# Reading the mutations in a minibinder for a fungal cytochrome domain

The target is a protein from Diaporthales fungi, annotated as containing a cellobiose dehydrogenase cytochrome domain. The sequence used here may be just one domain of it.

Target sequence: MVSFKSLAAATLAAAPTAMGYINGFTAPATASAGSNISATLQTQSYSQNWKDFSIIWGISTPEYACDGCVGTQIGYTPLTGQEGVKYPYTFTEAVTIPVGTAAGDYILNAAIPYLVGASGVTDFSFYTSNITIS

The site is built mostly from strands and loops. Its strands carry nonpolar and aromatic residues such as I56, Y76, P113, F124 and F126, along with the charged K51 and D123. Its loops include F53 and the stretch from A65 to V70.

The binder is a 77-residue minibinder whose starting version has no reliably modeled position on the target.

Starting binder sequence: SLPFKSFSEMSERQKKSPLDILKYTLTQPVENEEQKRFVKEFREAIIADLKADLQDPDLSPEDRKMMEEFLKFVESQ

In silico complex, binder last:
């Protein structure tokens, strides 16, 4: 089953909700090998139970990138402690660029395993950002 | 079904990355009871999806073997 992410119904104004999901991220366009970068996660409200479990961070060279391909795993962010959060909101997470990463152009990947609905349908979301490592 | 769309329509790289994502998720150290419960729920959902997908009579022998090996791995966790 392909996962579907539904937006809240169109209204003049959407109230914050206790349910939602990560729908993207941004990150710096450049970083040094060995540095910590700050990725900004963006969320959207949702009308069903949605539980994002974690973020698996990876990098790929553009030659080897593909849809759903996390590449070389470089980090892992557990997503616990989200009780009481109202959607939509943004938050930041640190990602370390490994020491020894060759300088060049990369794609930073975020894969987010999740469960949705009362029966716990599982899949993962996948988002990317271009990054140049120096 | 598996959390990933139709294995037969994926390239070899696309098949490998979703499995690597799931393996990585299932093998990370858990730091608290919330994480432990979520990993358990996630593993159970994957097992159910794999078993349902393996009932498809149209799976290629290669895809069936891959799914069976992955199911064995997941059940051993």

All structures and binding effects below are computed, and none has been tested by experiment. Each variant is made from, and compared with, the best design so far, called the template. Mutations always refer to binder residues.

1. The first variant pairs L2F, in the binder's N-terminal loop, with T25I, in helix 2. Neither original residue has a known partner, since the template's placement is uncertain. Computed binding goes down. Both mutations add nonpolar bulk, but the variant also fails to settle on the target, so there are no contacts to explain the loss.

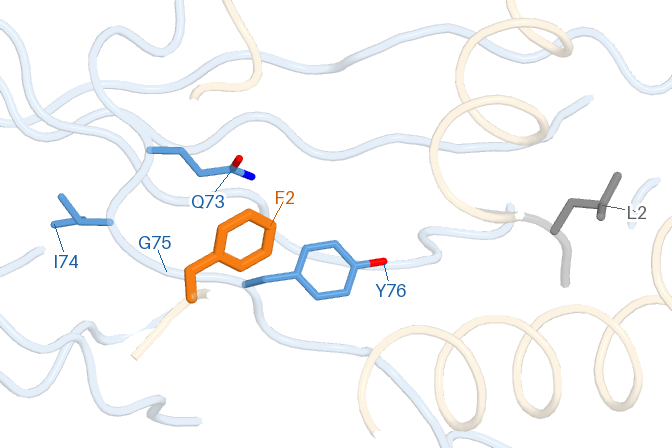
L2F near target Q73 to Y76, with the old binder laid onto the new pose; in the close-ups, the old side chain is gray, the new one orange and the target's residues blue. Only one of the repeated predictions is pictured each time, with dashes for its possible hydrogen bonds; the discussion ignores those that don't recur across predictions.

2. E34L and Q35F turn adjacent polar residues in helix 3, neither with established contacts, into hydrophobic ones. The result is a poorer predicted binder, again without a dependable pose. Added greasy surface is not enough here to define an interface, and the starting design remains the template.

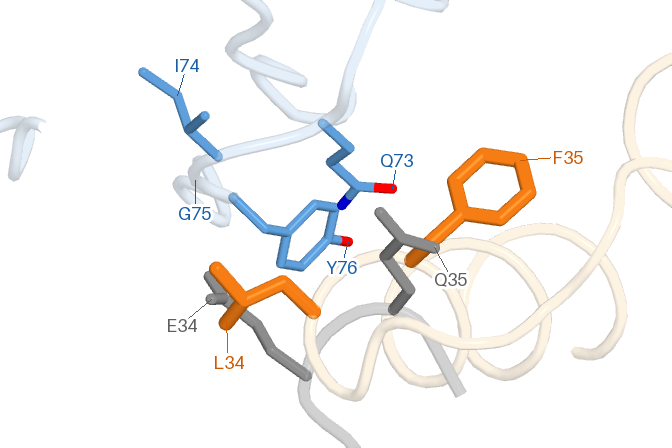
E34L and Q35F near target Q73 to Y76, with the old binder laid onto the new pose.

3. P3L changes the N-terminal loop and L19M changes helix 2, at positions whose partners are likewise unknown. Together they are computed to be favorable, and the variant becomes the template. The binder now has a defined pose, yet neither L3 nor M19 touches the target consistently. Removing proline may free the N-terminal backbone, but the contacts do not explain the gain, and neither mutation can be credited alone.

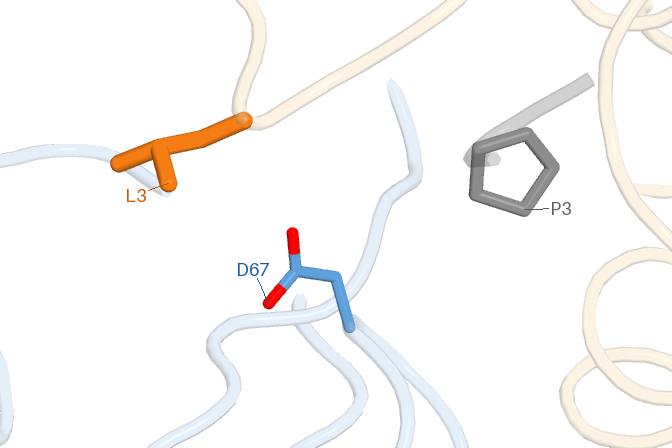
P3L near target D67, with the old binder laid onto the new pose.

4. L2F is now made by itself, replacing a leucine that has no persistent contact with the target. Computed binding falls sharply, and the binder loses its defined placement. With no contact to lose, the cause is unclear, though the loop may accommodate a rigid ring less easily than leucine.

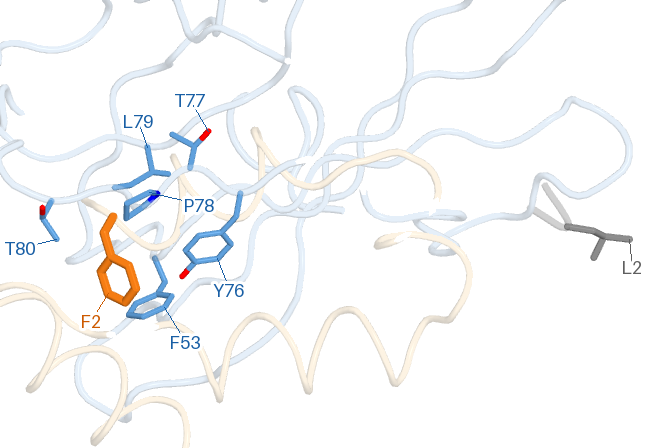
L2F with target F53 and Y76 to T80, the variant laid onto the earlier design's pose.

5. Next come L22M in helix 2 and E34M in helix 3. L22 rests against the target's F124, while E34 lies against T80 and hydrogen-bonds to the backbone of G81. This is a large predicted loss, with no reliable pose left. Methionine cannot reproduce glutamate's hydrogen bond, and it is more flexible than leucine, so either mutation could be responsible.

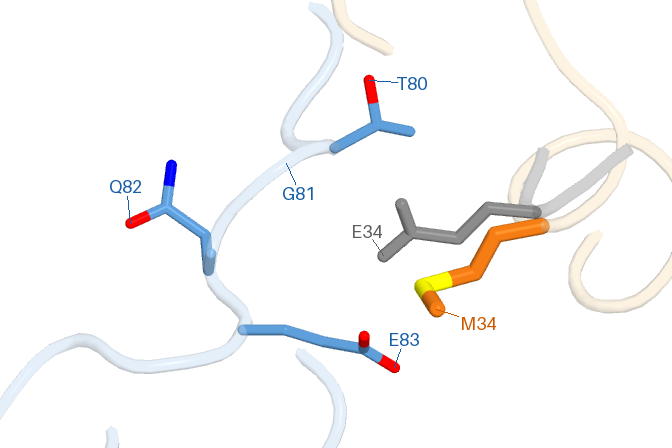
E34M with target T80 to E83, the variant laid onto the earlier design's pose.

6. P18L replaces a proline in helix 2 that touches target F124. Computed binding goes up substantially, making this the new template. L18 still meets F124, and the new contacts appear at the binder's N-terminus: S1 touches T122, while L2 touches V121 and forms a backbone-to-backbone hydrogen bond with T122. Binder S17 gives up a hydrogen bond to the backbone of G68, and I21 leaves A111. Leucine plausibly offers a better nonpolar fit to the aromatic ring and lets the N-terminus settle along the neighboring stretch of target strand.

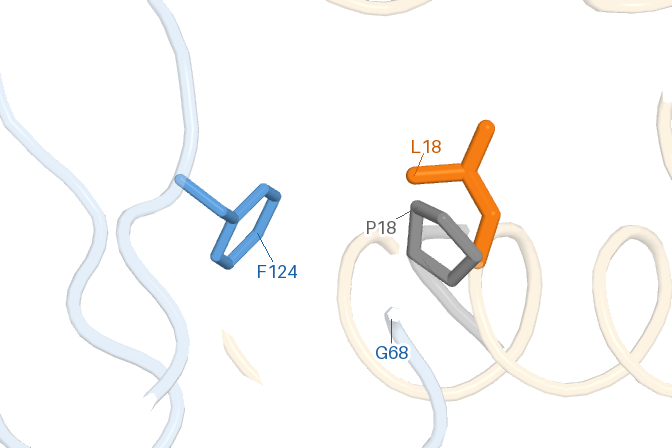
P18L with target G68 and F124.

7. This variant combines L2F with S17H in helix 2. L2 lies against target V121 and D123 and holds the backbone bond to T122; S17 touches C69 and hydrogen-bonds to the backbone of V70. The pair is computed to be unfavorable. F2 and H17 keep their packing partners, but both hydrogen bonds disappear, along with the binder's S1 contact to T122 and Q14 contact to C69. The larger rings probably disturb the close spacing that these bonds need.

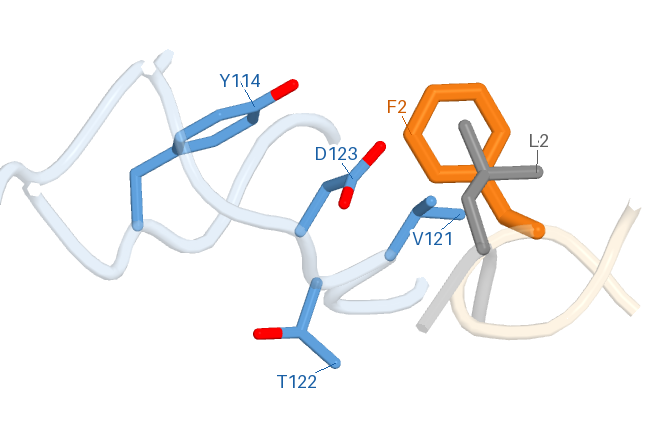
L2F with target Y114, V121, T122 and D123.

8. S17Y and T25F put aromatic rings at two places on helix 2. S17 has its contacts with target C69 and V70, and T25 sits against F53 and P113. Computed binding drops. Y17 touches C69 and G71 but lacks the bond to V70, while F25 adds I56 and F124 to threonine's partners. Elsewhere, binder I21 trades F126 for A111, and S1 and Q14 lose their respective contacts with T122 and C69. The extra bulk may shift the helix enough to cost more than it adds.

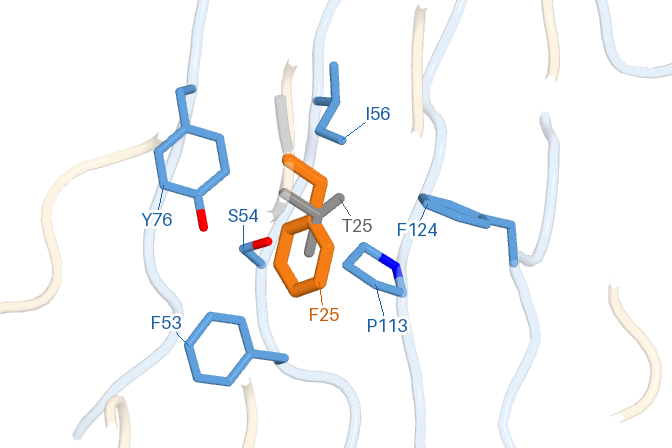
T25F among target F53, I56, Y76, P113 and F124.

9. T25W changes only the threonine that meets target F53 and P113. The variant is a much poorer predicted binder. Locally it looks attractive: W25 keeps both partners, reaches I56 and F124, and both touches and hydrogen-bonds to Y76. But the binder's N-terminus moves, with S1 going to D123 and L2 to G68, losing V121 and the backbone bond to T122. Fitting a large ring here seems to disrupt the interface farther away, so more contacts at one residue can be misleading.

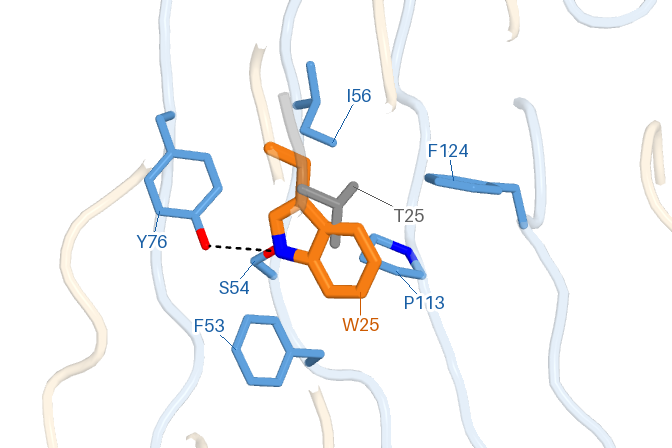
T25W among target F53, I56, Y76, P113 and F124.

10. L2F and T25I return together, now on a template where L2 meets target V121, T122 and D123, and T25 meets F53 and P113. The predicted loss is large. F2 touches only T122, without the backbone bond, and I25 keeps P113 but exchanges F53 for I56 and F124. Binder S1 and L3 both leave T122, and the salt bridge from binder E34 to target K51 breaks. The fit appears to loosen in several places, although the two mutations' shares cannot be separated.

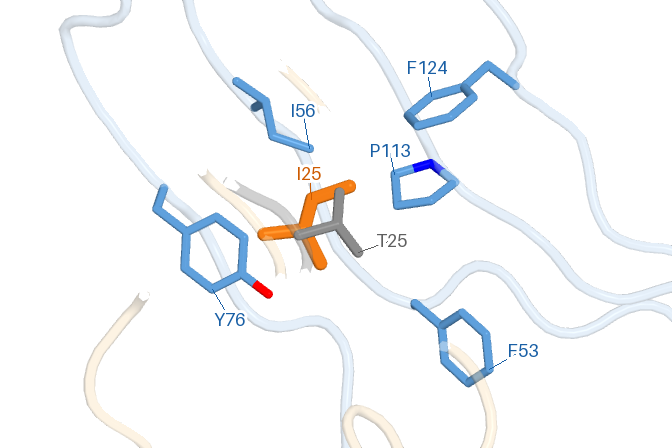
T25I among target F53, I56, Y76, P113 and F124.

11. Here T25I, at the threonine against target F53 and P113, is joined by Q14E. Q14, in helix 2, lies along C66 and C69 and hydrogen-bonds to the backbone of D67. Computed binding goes down steeply. E14 only grazes that loop, I25 again swaps F53 for I56 and F124, and L2 loses V121 and its bond to T122. Glutamate lacks glutamine's hydrogen-bond donor and brings negative charge near D67, a likely penalty in addition to any from I25.

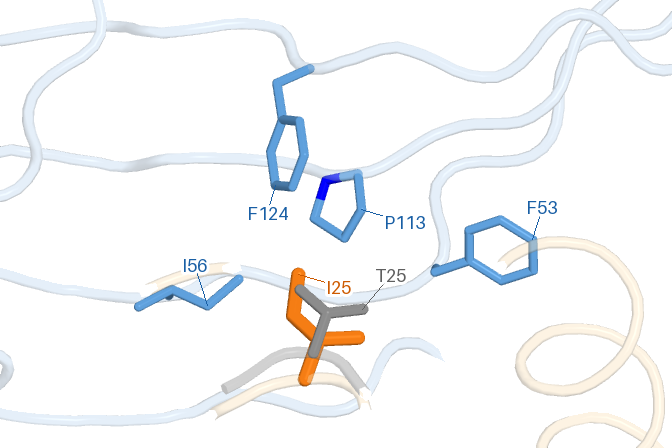
T25I with target F53, I56, P113 and F124.

12. Q14V alters the same glutamine at the target's C66 to C69 loop, and E41W replaces a helix 3 glutamate that touches L115. This combination is computed to be strongly unfavorable. V14 merely brushes the loop, and W41 leaves L115 for a faint contact with F53. Binder T25 loses F53 and P113, and F38 loses L115, despite new contacts for R13, E34 and F42. Valine is short and has no side-chain hydrogen-bonding group, while tryptophan may unsettle helix 3.

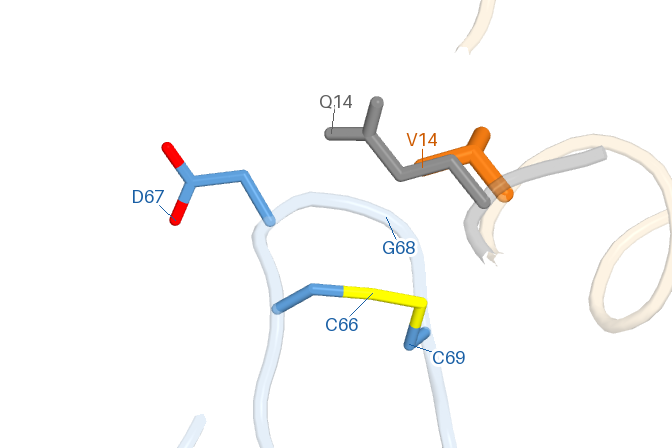
Q14V beside target C66 to C69.

13. D58K reverses the charge of a binder loop residue that makes no lasting contact with the target. Computed binding is essentially unchanged, and the template stays. K58 is also out of contact, which probably explains why its charge matters so little.

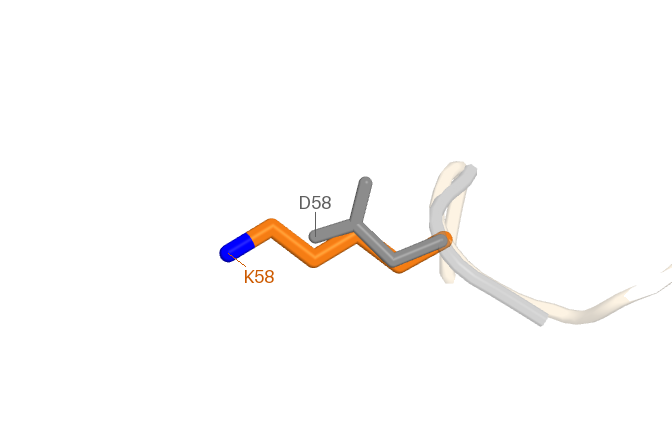
D58K, with no target residue close enough to be drawn.

14. L2I reshapes the leucine that meets target V121, T122 and D123, and L18E replaces the leucine against F124. The outcome is a predicted loss, and the pose shifts. I2 leaves the strand and just skims D67. E18 still touches F124, but places its negative charge close to D123, while binder S1, Q14 and I21 lose T122, C66 and F126, respectively. Charge repulsion is a plausible cause, and isoleucine's branching near the backbone may also fit poorly.

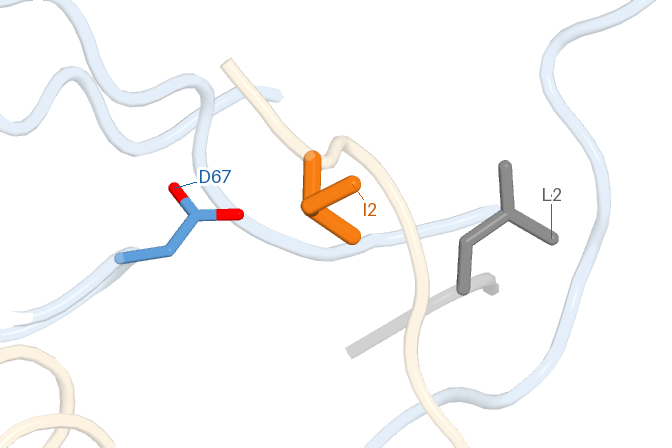
L2I near target D67, with the old binder laid onto the new pose.

15. K5S in helix 1 comes with V30L in the loop between helices 2 and 3. Neither original residue holds a regular contact with the target. The variant is a better predicted binder and takes over as the template. S5 remains out of contact, and the longer L30 only just reaches F53. That light nonpolar touch may help, as might a change within the binder itself, but the contacts explain little and neither mutation is tested alone.

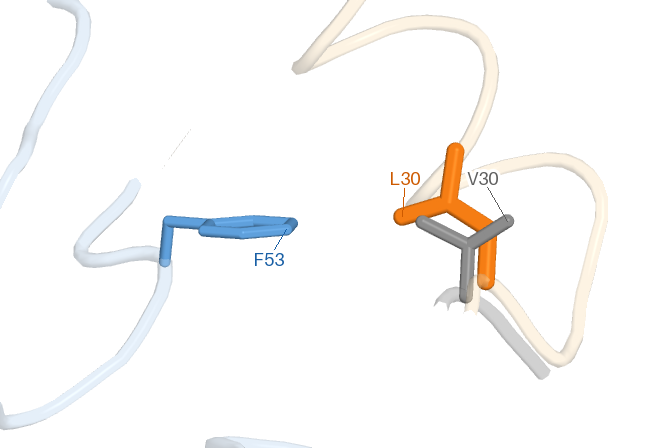
V30L near target F53.

16. Q14T is paired with E41W, changing the glutamine that meets target C66, D67 and C69 and the glutamate against L115. Computed binding declines. T14 preserves a hydrogen bond to the backbone of D67 but no longer lies against either cysteine. W41 keeps L115 this time, while binder F38 loses K51. Threonine seems to supply the polar group without glutamine's reach, although tryptophan may contribute to the loss.

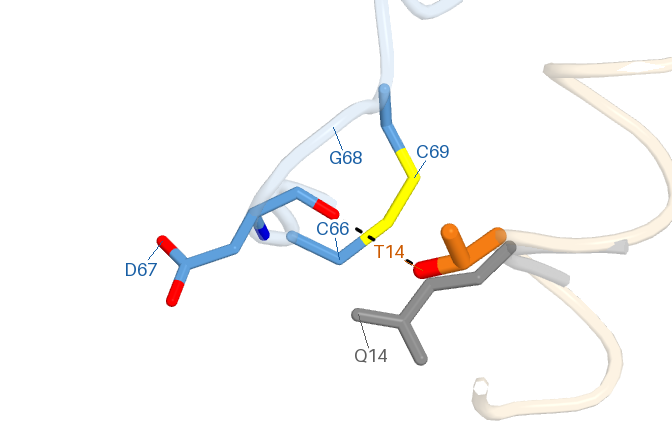
Q14T beside target C66 to C69.

17. I21L changes the branching of a helix 2 residue nestled among target I56, V70, F124 and F126. Predicted binding holds about level, so the template is kept. L21 retains all those partners and adds A111. Nearby, binder S17 switches its hydrogen bond from the backbone of V70 to that of G68, and Q14 loses C69. The pocket appears to accept either shape, with the small rearrangements roughly cancelling.

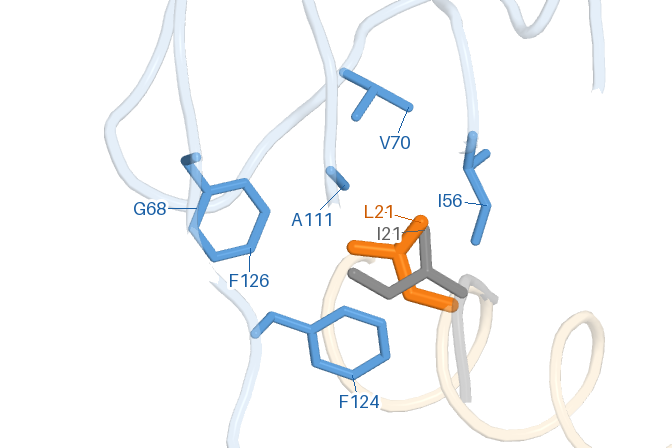
I21L among target I56, V70, A111, F124 and F126.

The best design overall is variant 15, which carries P3L, K5S, P18L, L19M and V30L. It is a far better predicted binder than the starting design, and its interface is modeled with confidence.

Final binder sequence: SLLFSSFSEMSERQKKSLMDILKYTLTQPLENEEQKRFVKEFREAIIADLKADLQDPDLSPEDRKMMEEFLKFVESQ

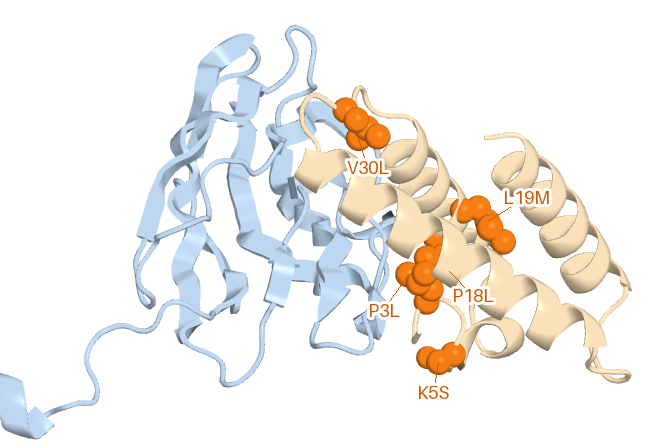
The whole final complex, with the target pale blue, the binder pale orange and the side chains that differ from the start as orange spheres.

For this target, the predictions favor medium-sized hydrophobic side chains on binder helix 2. L18 and L22 cover target F124, and isoleucine or leucine at 21 fills the space among I56, V70, F124 and F126. Position 25 does best as the small threonine against F53 and P113. Toward the target's C66 to V70 loop, they favor polar residues that bond to its backbone: a long, neutral glutamine at 14 and a small serine at 17.

The binder's N-terminus lies along target V121 to F124, with leucines at 2 and 3 and a backbone bond from L2 to T122. On helix 3, F38 and F42 share target P113 and extend toward F53 and F124, respectively, while E34 pairs with K51 and E41 touches L115.

The predictions argue against phenylalanine at 2 and tryptophan at 25, each unfavorable on its own. With less certainty, because they come in pairs of mutations, they also discourage rings at 17, other larger residues at 25, shorter residues at 14, tryptophan at 41, and negative charge facing target D67 or D123. They favor keeping the hydrogen bonds and close fit of the whole interface over adding bulk at any one position.